User: How does a minibinder hold on to a site where exposed hydrophobic side chains sit among aspartates and backbone groups that need polar partners? The target is a tyrosine-type recombinase/integrase from Actinomycetes, possibly a single domain of it.

Target sequence: MHDPRGGPRERRILRMAVELGMRRAEIAVGHSDDLVQDLTGWSIVAHGKGGKDRVLPLPESLAADLCALPAGWMFPGQVDGHLSPRWVGKLATRLLPGEWTLHSLRHRFADRAWEASDHDVFAVQDLLGHASPVTTRRYVPQANRDRLRAIVVAAAA

Starting binder: MEEFIRTADLEDGSVAYMQYKPLREGKAYLFVARRSKGEPLSDAPSVIEFNAEEEAKRLLRAVAGEEAVRKIFEEQ

Predicted structure:
Amino acid sequence: MHDPRGGPRERRILRMAVELGMRRAEIAVGHSDDLVQDLTGWSIVAHGKGGKDRVLPLPESLAADLCALPAGWMFPGQVDGHLSPRWVGKLATRLLPGEWTLHSLRHRFADRAWEASDHDVFAVQDLLGHASPVTTRRYVPQANRDRLRAIVVAAAA
Amino acid sequence: MEEFIRTADLEDGSVAYMQYKPLREGKAYLFVARRSKGEPLSDAPSVIEFNAEEEAKRLLRAVAGEEAVRKIFEEQ
Repeated sequence: MHDPRGGPRERRILRMAVELGMRRAEIAVGHSDDLVQDLTGWSIVAHGKGGKDRVLPLPESLAADLCALPAGWMFPGQVDGHLSPRWVGKLATRLLPGEWTLHSLRHRFADRAWEASDHDVFAVQDLLGHASPVTTRRYVPQANRDRLRAIVVAAAA
Repeated sequence: MEEFIRTADLEDGSVAYMQYKPLREGKAYLFVARRSKGEPLSDAPSVIEFNAEEEAKRLLRAVAGEEAVRKIFEEQ
């Protein structure tokens, strides 16, 4: 017997957690205005805890799915127009086996990103939003180069 | 302010690229990049405060240099 109760919305919630590592609170406030296209492709702006935003590149298939949504909240609901984070979590568990949750999917993303980045802990932390507030120097190789030069000069003294 | 894309041809033959898109809640998406023939794209996506021109200049300068800042902010 098939269980057809999982629809595109619930699958979309799961994909955002497992493919992007987004938290349920970040998924709940997803908005079409958060989708941005640049020379590198589509990305989504995730609105993290404490107002800390991060730019997450979208896999092509997920970008197509999200861009096809109507303008506005990706998950309409009764909390200022969108679903509550708790409700997002509840909807997701309907499709997950056993004791799996959105947090489990985010952990799976982290493990996969760790392997895919060739064990680059900083890249994974940036994707998950664990780090200190984002600064312009995080996204600019030249700022990192100046820091490395200063370290070398200090070390040689 | 409306979103825009600005480019500048640099003296070394590369192209500087800046994209600005207003977001909700007083924020903006900023994408700055430099494309040189035969080299990987150098880029820096970021979310900045709305109308944070000095932050945008700093990001563009770091990726594409002072010539790019001048041409994109002072000559366009």

Reply: It has to cover the hydrophobic patches while satisfying the polar groups beside them. Every structure and binding effect here is computed, not measured. The starting binder presents a sheet, with Y17 and F31 against target L39, Y29 over target V36 and V55, and R24 and K27 paired with target D34 and D53.

User: Does editing the binder with D43→L and S46→V weaken or strengthen its grip?

Reply: It weakens the predicted grip, so the start remains the running best. On strand 4, D43 grazes target T40, whereas L43 finds no steady partner. V46, like the serine, only brushes target V55. The added hydrophobic surface seems to gain no packing.

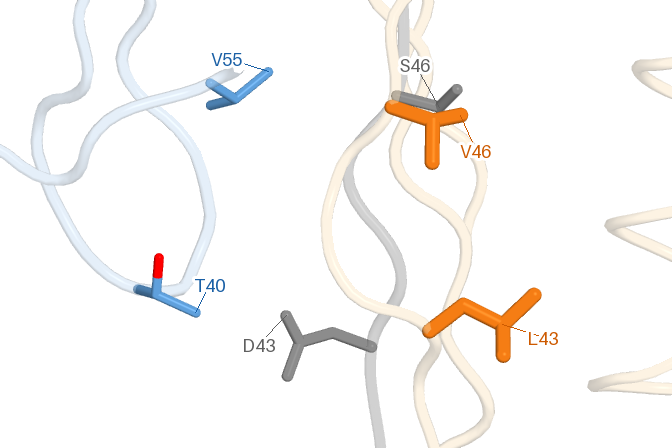
D43→L and S46→V near target T40 and V55, with old side chains gray, new ones orange and target residues blue. The close-ups each come from a single predicted structure, whose polar contacts are dashed; the text goes by what most predictions agree on, which may be fewer bonds.

User: What is your best estimate for Q19→H with Y29→S: is binding strengthened, weakened or preserved?

Reply: Greatly weakened, by this prediction, and the mutant has no reliable pose. Q19 on strand 2 hydrogen-bonds to the backbone of target Q37. Y29 on strand 3 covers two target valines and hydrogen-bonds to target D38. Serine is probably too short for that double job, though either edit could be responsible.

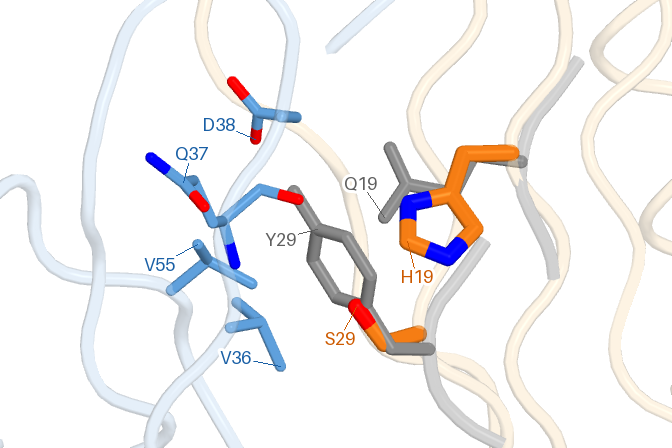
Q19→H and Y29→S, laid onto the earlier pose, with target V36, Q37, D38 and V55.

User: What is your verdict on A44→M with V47→Y: a help, a hindrance or neither?

Reply: A predicted hindrance, with the binder's placement now uncertain. On strand 4, A44 has no steady contact, while V47 rests against target V45 and D53. Tyrosine may be too bulky there, but its effect cannot be separated from the methionine's.

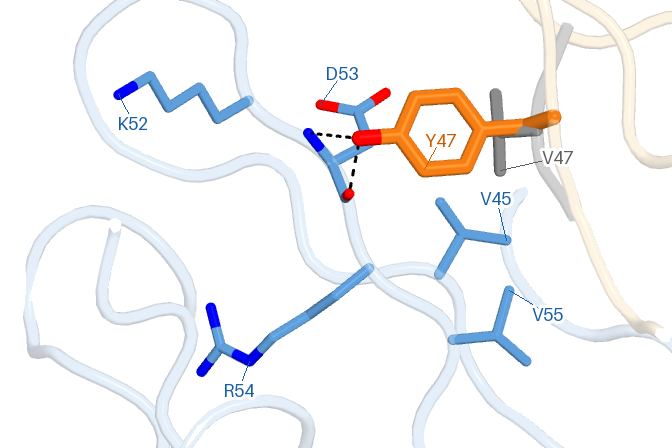
V47→Y beside target V45, D53 and V55.

User: Do Y20→F and P45→G weaken or strengthen the grip?

Reply: They strengthen the modelled grip, and this mutant becomes the running best. Neither ring at binder position 20, on strand 2, steadily touches the target. Glycine on strand 4 gives up proline's contact with target V55. The pose shifts, and K21 loses its hydrogen bond to target L35 while R24 leaves target W73. These losses do not explain the gain, though glycine does restore a backbone NH and may let the strand settle differently.

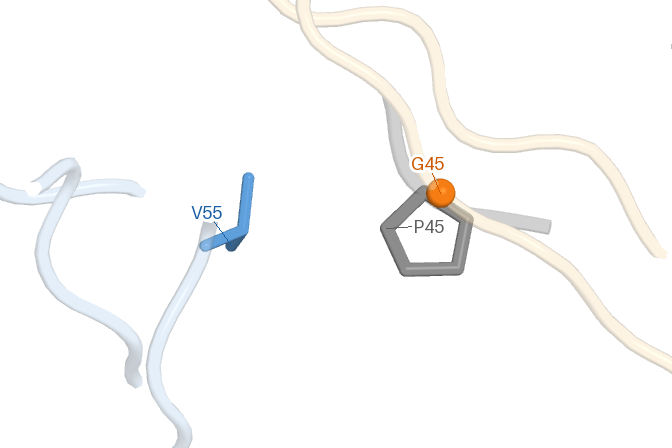
P45→G beside target V55.

User: What is your estimate for K21→Y, L23→V, K27→Y and R58→N together?

Reply: Much weaker predicted binding, with no dependable pose. In the running best, K21 lies against target V36, L23 skims the surface nearby, K27 forms a salt bridge with target D53, and helix residue R58 sits near the like charge of target R138. Losing the bridge may outweigh any relief from repulsion, but four edits obscure the cause.

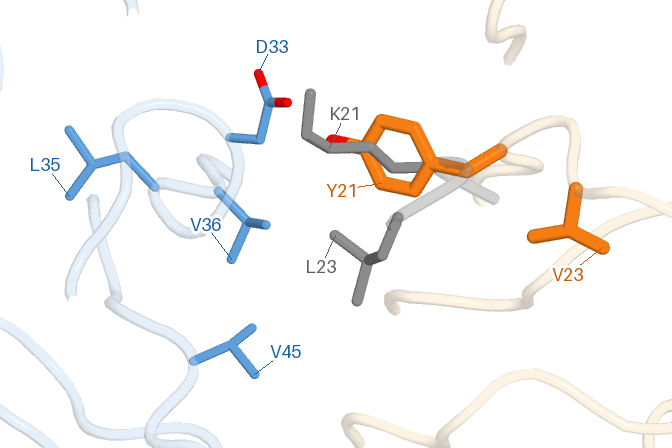
K21→Y and L23→V, laid onto the earlier pose, with target D33, L35, V36 and V45.

User: Are R24→L and Y29→K a help, a hindrance or neither?

Reply: A large hindrance in the prediction, which cannot place the mutant confidently. R24 on strand 2 pairs with target D34 and hydrogen-bonds to target H47, and leucine's side chain can do neither. Lysine could in principle pair with target D38, but probably covers the neighbouring valines less well than a ring.

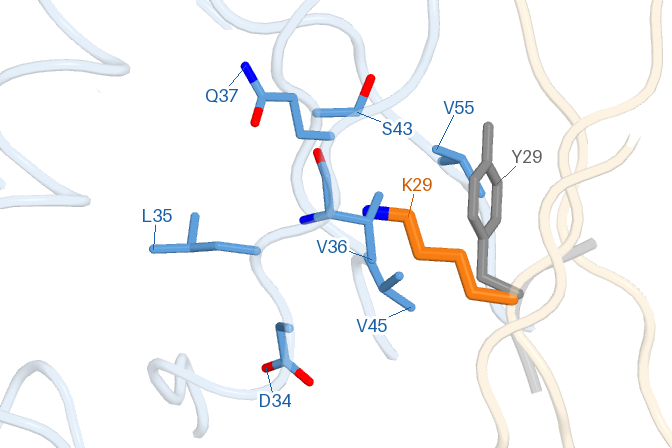
Y29→K, laid onto the earlier pose, near target V36, V45 and V55.

User: Is the grip weaker or stronger with E3→N, R24→M, F31→A and E55→M?

Reply: Far weaker, as modelled, and the pose is unresolved. E3 only grazes target Q37, and E55 has no steady partner. The likelier costs are removing R24's charge beside target D34 and removing F31's ring, which reaches from strand 3 across the target loop of D38, L39 and T40.

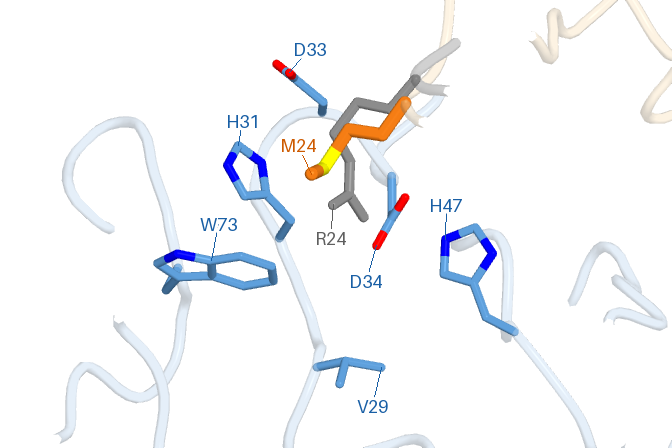
R24→M among target H31, D33, D34 and H47.

User: Would you estimate that L23→R, R24→L, E55→D and R58→H strengthen, weaken or preserve binding?

Reply: They sharply weaken computed binding, leaving no trustworthy pose. Binder positions 55 and 58 lie on helix 1 and make no steady packing contact beforehand. R24's salt bridge is again removed, and an arginine next door apparently cannot stand in for it, perhaps because neighbouring strand residues point different ways.

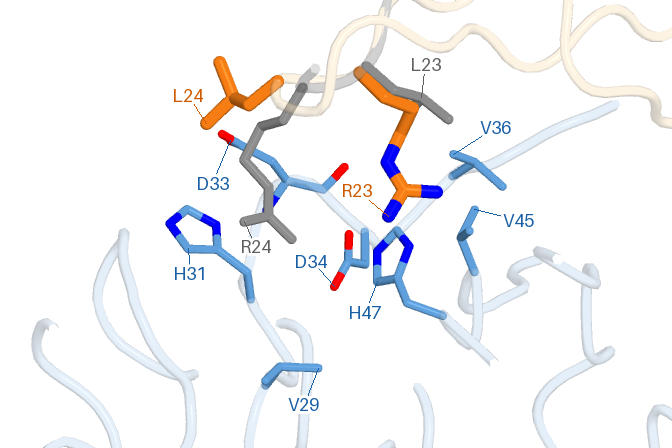
L23→R and R24→L, laid onto the earlier pose, with target H31, D33, D34 and V36.

User: What is the verdict on E3→R with R58→K?

Reply: A predicted help, and both edits join the running best. On strand 1, R3 hydrogen-bonds to the backbone of target Q37, a residue the glutamate merely brushes. K58 has no steady target contact, so the close approach to target R138 disappears. Y29 also gains packing against target D38 and a hydrogen bond to target R145, while K21 loosens from target V36. New bonds and less repulsion could both contribute.

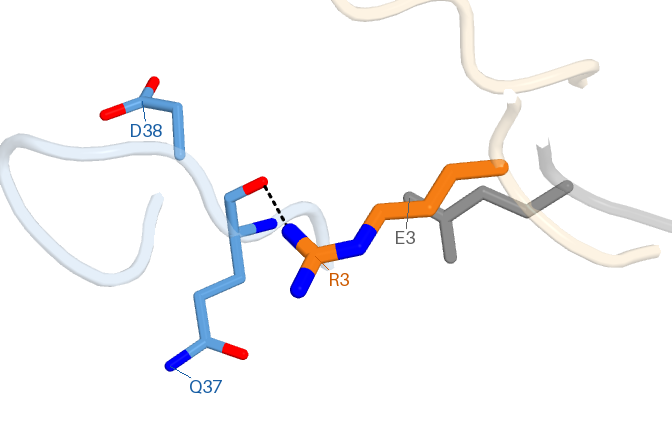
E3→R beside target Q37 and D38.

User: Do K21→W, K27→R, G45→A and S46→P loosen or tighten the grip?

Reply: They are predicted to loosen it greatly. W21 gains packing against target V36, Q37 and W42, but R27 fails to keep the salt bridge to target D53 despite its charge. In the running best, G45 now makes a backbone hydrogen bond with target Q142, and S46 rests on target P141. Both contacts vanish, possibly because proline disrupts strand pairing.

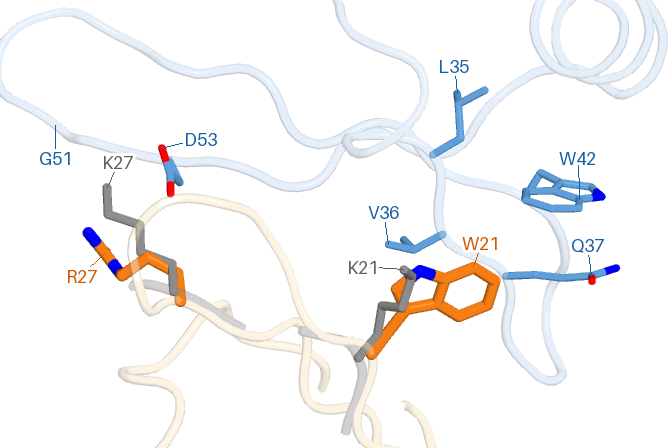
K21→W and K27→R with target V36, Q37, W42 and D53.

User: How do you estimate F31→L, L41→E, A44→E and V47→L affect binding?

Reply: They weaken it severely, by this prediction. L31 still touches target D38 and L39 but loses the ring's reach to target T40 and R145. Loop residue E41 puts a charge against hydrophobic target L39, and E44 finds no partner. L47 spreads onto target R54 and V55, evidently without compensating.

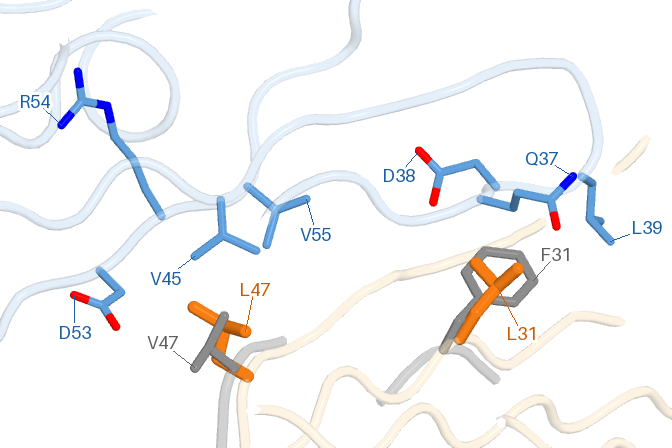
F31→L and V47→L with target D38, L39, V45 and D53.

User: Does Q19→N with S46→V help, hinder or do neither?

Reply: It hinders predicted binding badly. The shorter N19 keeps the hydrogen bond to target Q37 but stops packing against target D38, and V46 leaves target P141. R3 also loses its hydrogen bond, and Y29 its packing against target D38, suggesting that these neighbouring contacts depend on one another.

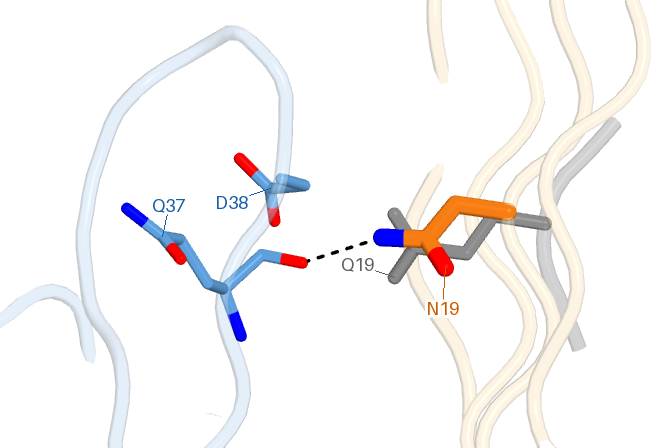
Q19→N beside target Q37 and D38.

User: Do L41→K and S46→V weaken or strengthen the hold?

Reply: They weaken the computed hold. L41 covers target L39, whereas K41 only grazes target D146. V46 exchanges serine's packing against target P141 for a light touch on target Q142, and G45 loses its backbone hydrogen bond. Breaking the contact between the two leucines is one plausible cost.

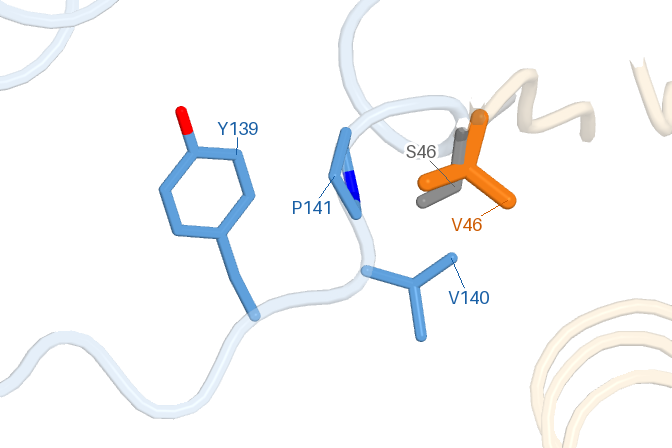
S46→V near target Y139, V140 and P141.

User: What is your best estimate for E11→P with S46→V?

Reply: Binding is expected to be much weaker. Binder position 11, in a loop, has no steady target contact either way, and V46 keeps the packing against target P141. Y29 loses its bond to target R145, while E49 and E55 gain contacts with target Y139. The contacts do not explain so large a drop, although proline might strain the loop.

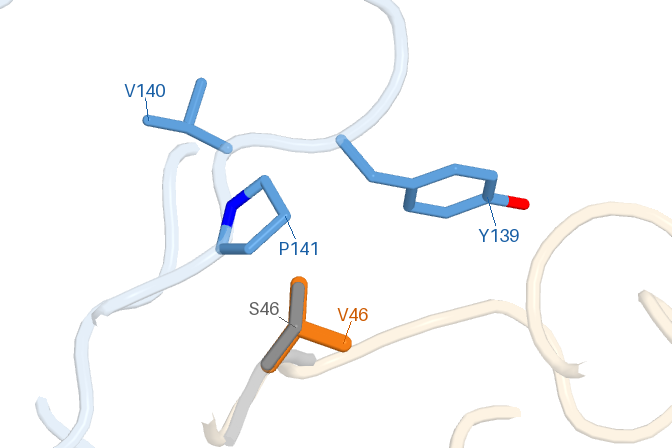
S46→V alongside target Y139, V140 and P141.

User: Are R3→H and Y17→E a help or a hindrance?

Reply: A major hindrance, as predicted. H3 loses arginine's hydrogen bond to target Q37, probably for lack of reach. On strand 2, E17 still meets target L39, but offers it a carboxylate in place of an aromatic ring. The backbone bond between binder D43 and target N144 also goes.

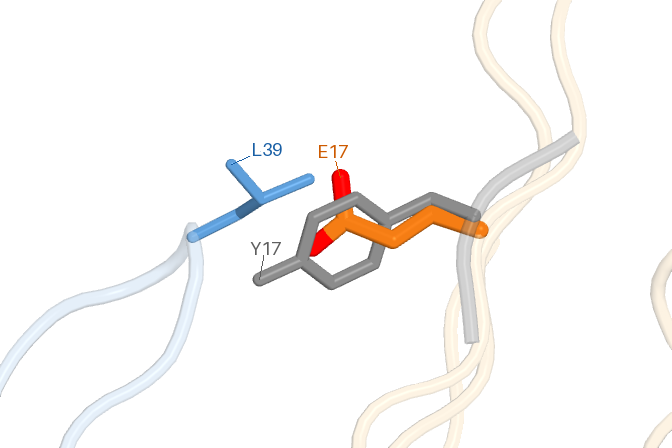
Y17→E beside target L39.

User: Which way do R24→A and K27→E move the grip?

Reply: Toward a far weaker predicted grip, with no settled pose. Alanine cannot keep R24's salt bridge to target D34, and glutamate would face target D53 with a like charge. The binder probably needs positive partners for these acidic patches.

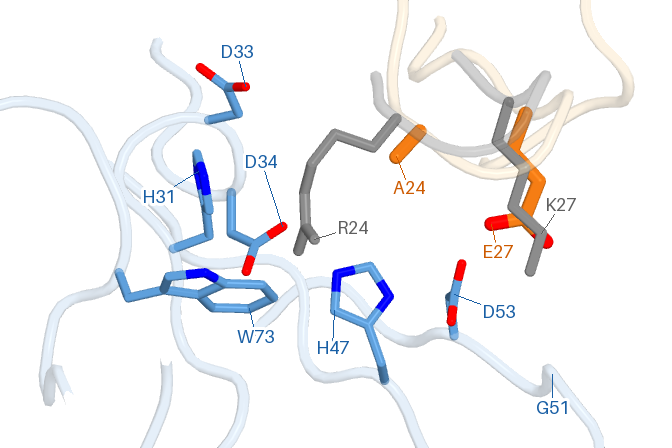
R24→A and K27→E, laid onto the earlier pose, with target D33, D34 and D53.

User: Do you estimate that S46→V, I48→L, E49→D and I72→V strengthen, weaken or preserve binding?

Reply: They strengthen it, by this prediction, and all four enter the running best. On strand 4, V46 rests on target Q142 instead of P141, and L48 gives up isoleucine's contact with target Y139. Binder positions 49 and 72, the latter on helix 2, have no steady contact before or after. Y29 loses its bond to target R145, so that bond appears dispensable. The contacts leave the gain unexplained, and since S46→V also occurs in mutants that fare worse, it cannot take the credit alone.

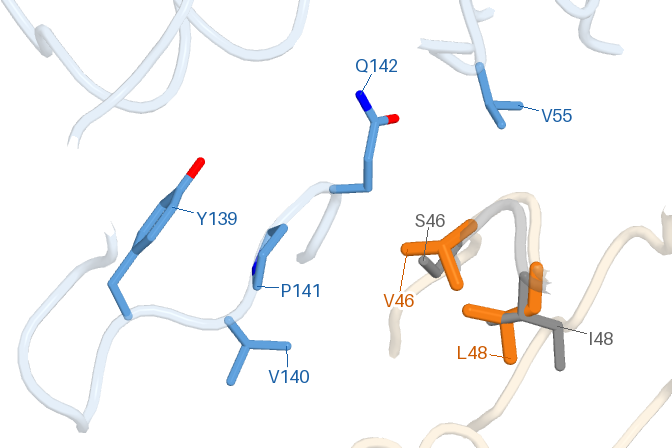
S46→V and I48→L with target Y139, P141 and Q142.

User: What is your verdict on Y29→I with F31→W?

Reply: A large computed hindrance, and the pose becomes unreliable. Isoleucine is hydrophobic but cannot supply Y29's hydrogen bond to target D38. Tryptophan may crowd the space where F31 meets target D38, L39, T40 and R145. Either edit could account for the loss.

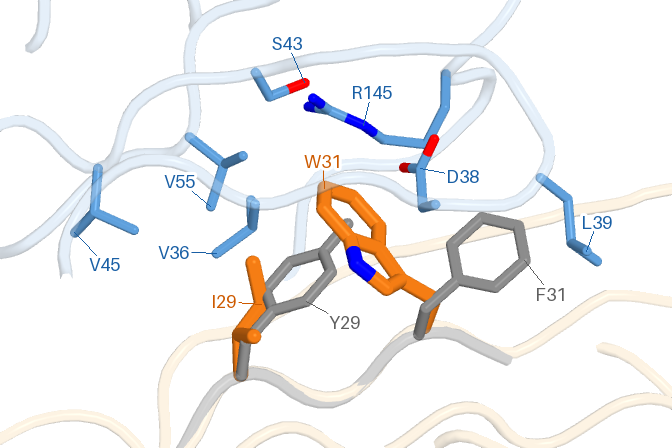
Y29→I and F31→W with target V36, D38, L39, V55 and R145.

User: Do R24→S and F31→Q weaken or strengthen the grip?

Reply: They greatly weaken the modelled grip. R24 in the running best bridges both target D33 and D34, while S24 holds neither. Q31 adds a hydrogen bond to the backbone of target L39 but loses target T40 and R145, and G45's backbone bond disappears too. The new bond seems a poor exchange.

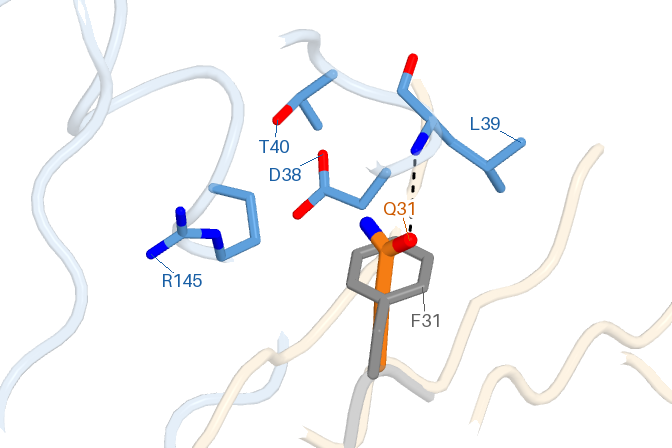
F31→Q among target D38, L39, T40 and R145.

User: Which design is best overall, and what does this target want from a binder?

Reply: The best carries E3→R, Y20→F, P45→G, S46→V, I48→L, E49→D, R58→K and I72→V. It is predicted to bind far better than the start, with a confidently modelled interface.

Final binder: MERFIRTADLEDGSVAYMQFKPLREGKAYLFVARRSKGEPLSDAGVVLDFNAEEEAKKLLRAVAGEEAVRKVFEEQ

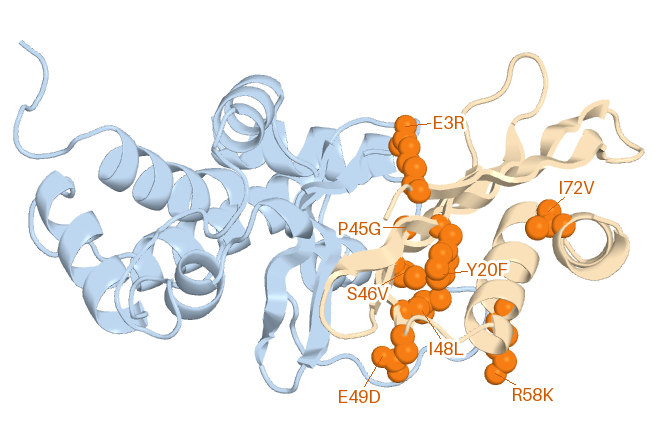
The whole final complex, with the target pale blue, the binder pale orange and side chains that differ from the start as orange spheres.

The predictions favor an aromatic centre flanked by positive charges. Binder Y29 covers target V36 and V55 while bonding to target D38, and F31, Y17 and L41 gather around target L39. Binder R24 pairs with target D33 and D34, and K27 with target D53. The long polar side chains of R3 and Q19 reach the backbone of target Q37. Along strand 4, D43 and G45 make backbone bonds with target N144 and Q142, and compact V47 fits against target V45 and D53.

The predictions disfavor removing those positive charges, replacing the rings at binder positions 29 and 31, shortening Q19, enlarging V47, placing charges beside target L39, or introducing proline at binder position 11 or 46. Every mutant combines edits, so each of these preferences is an inference from combined effects.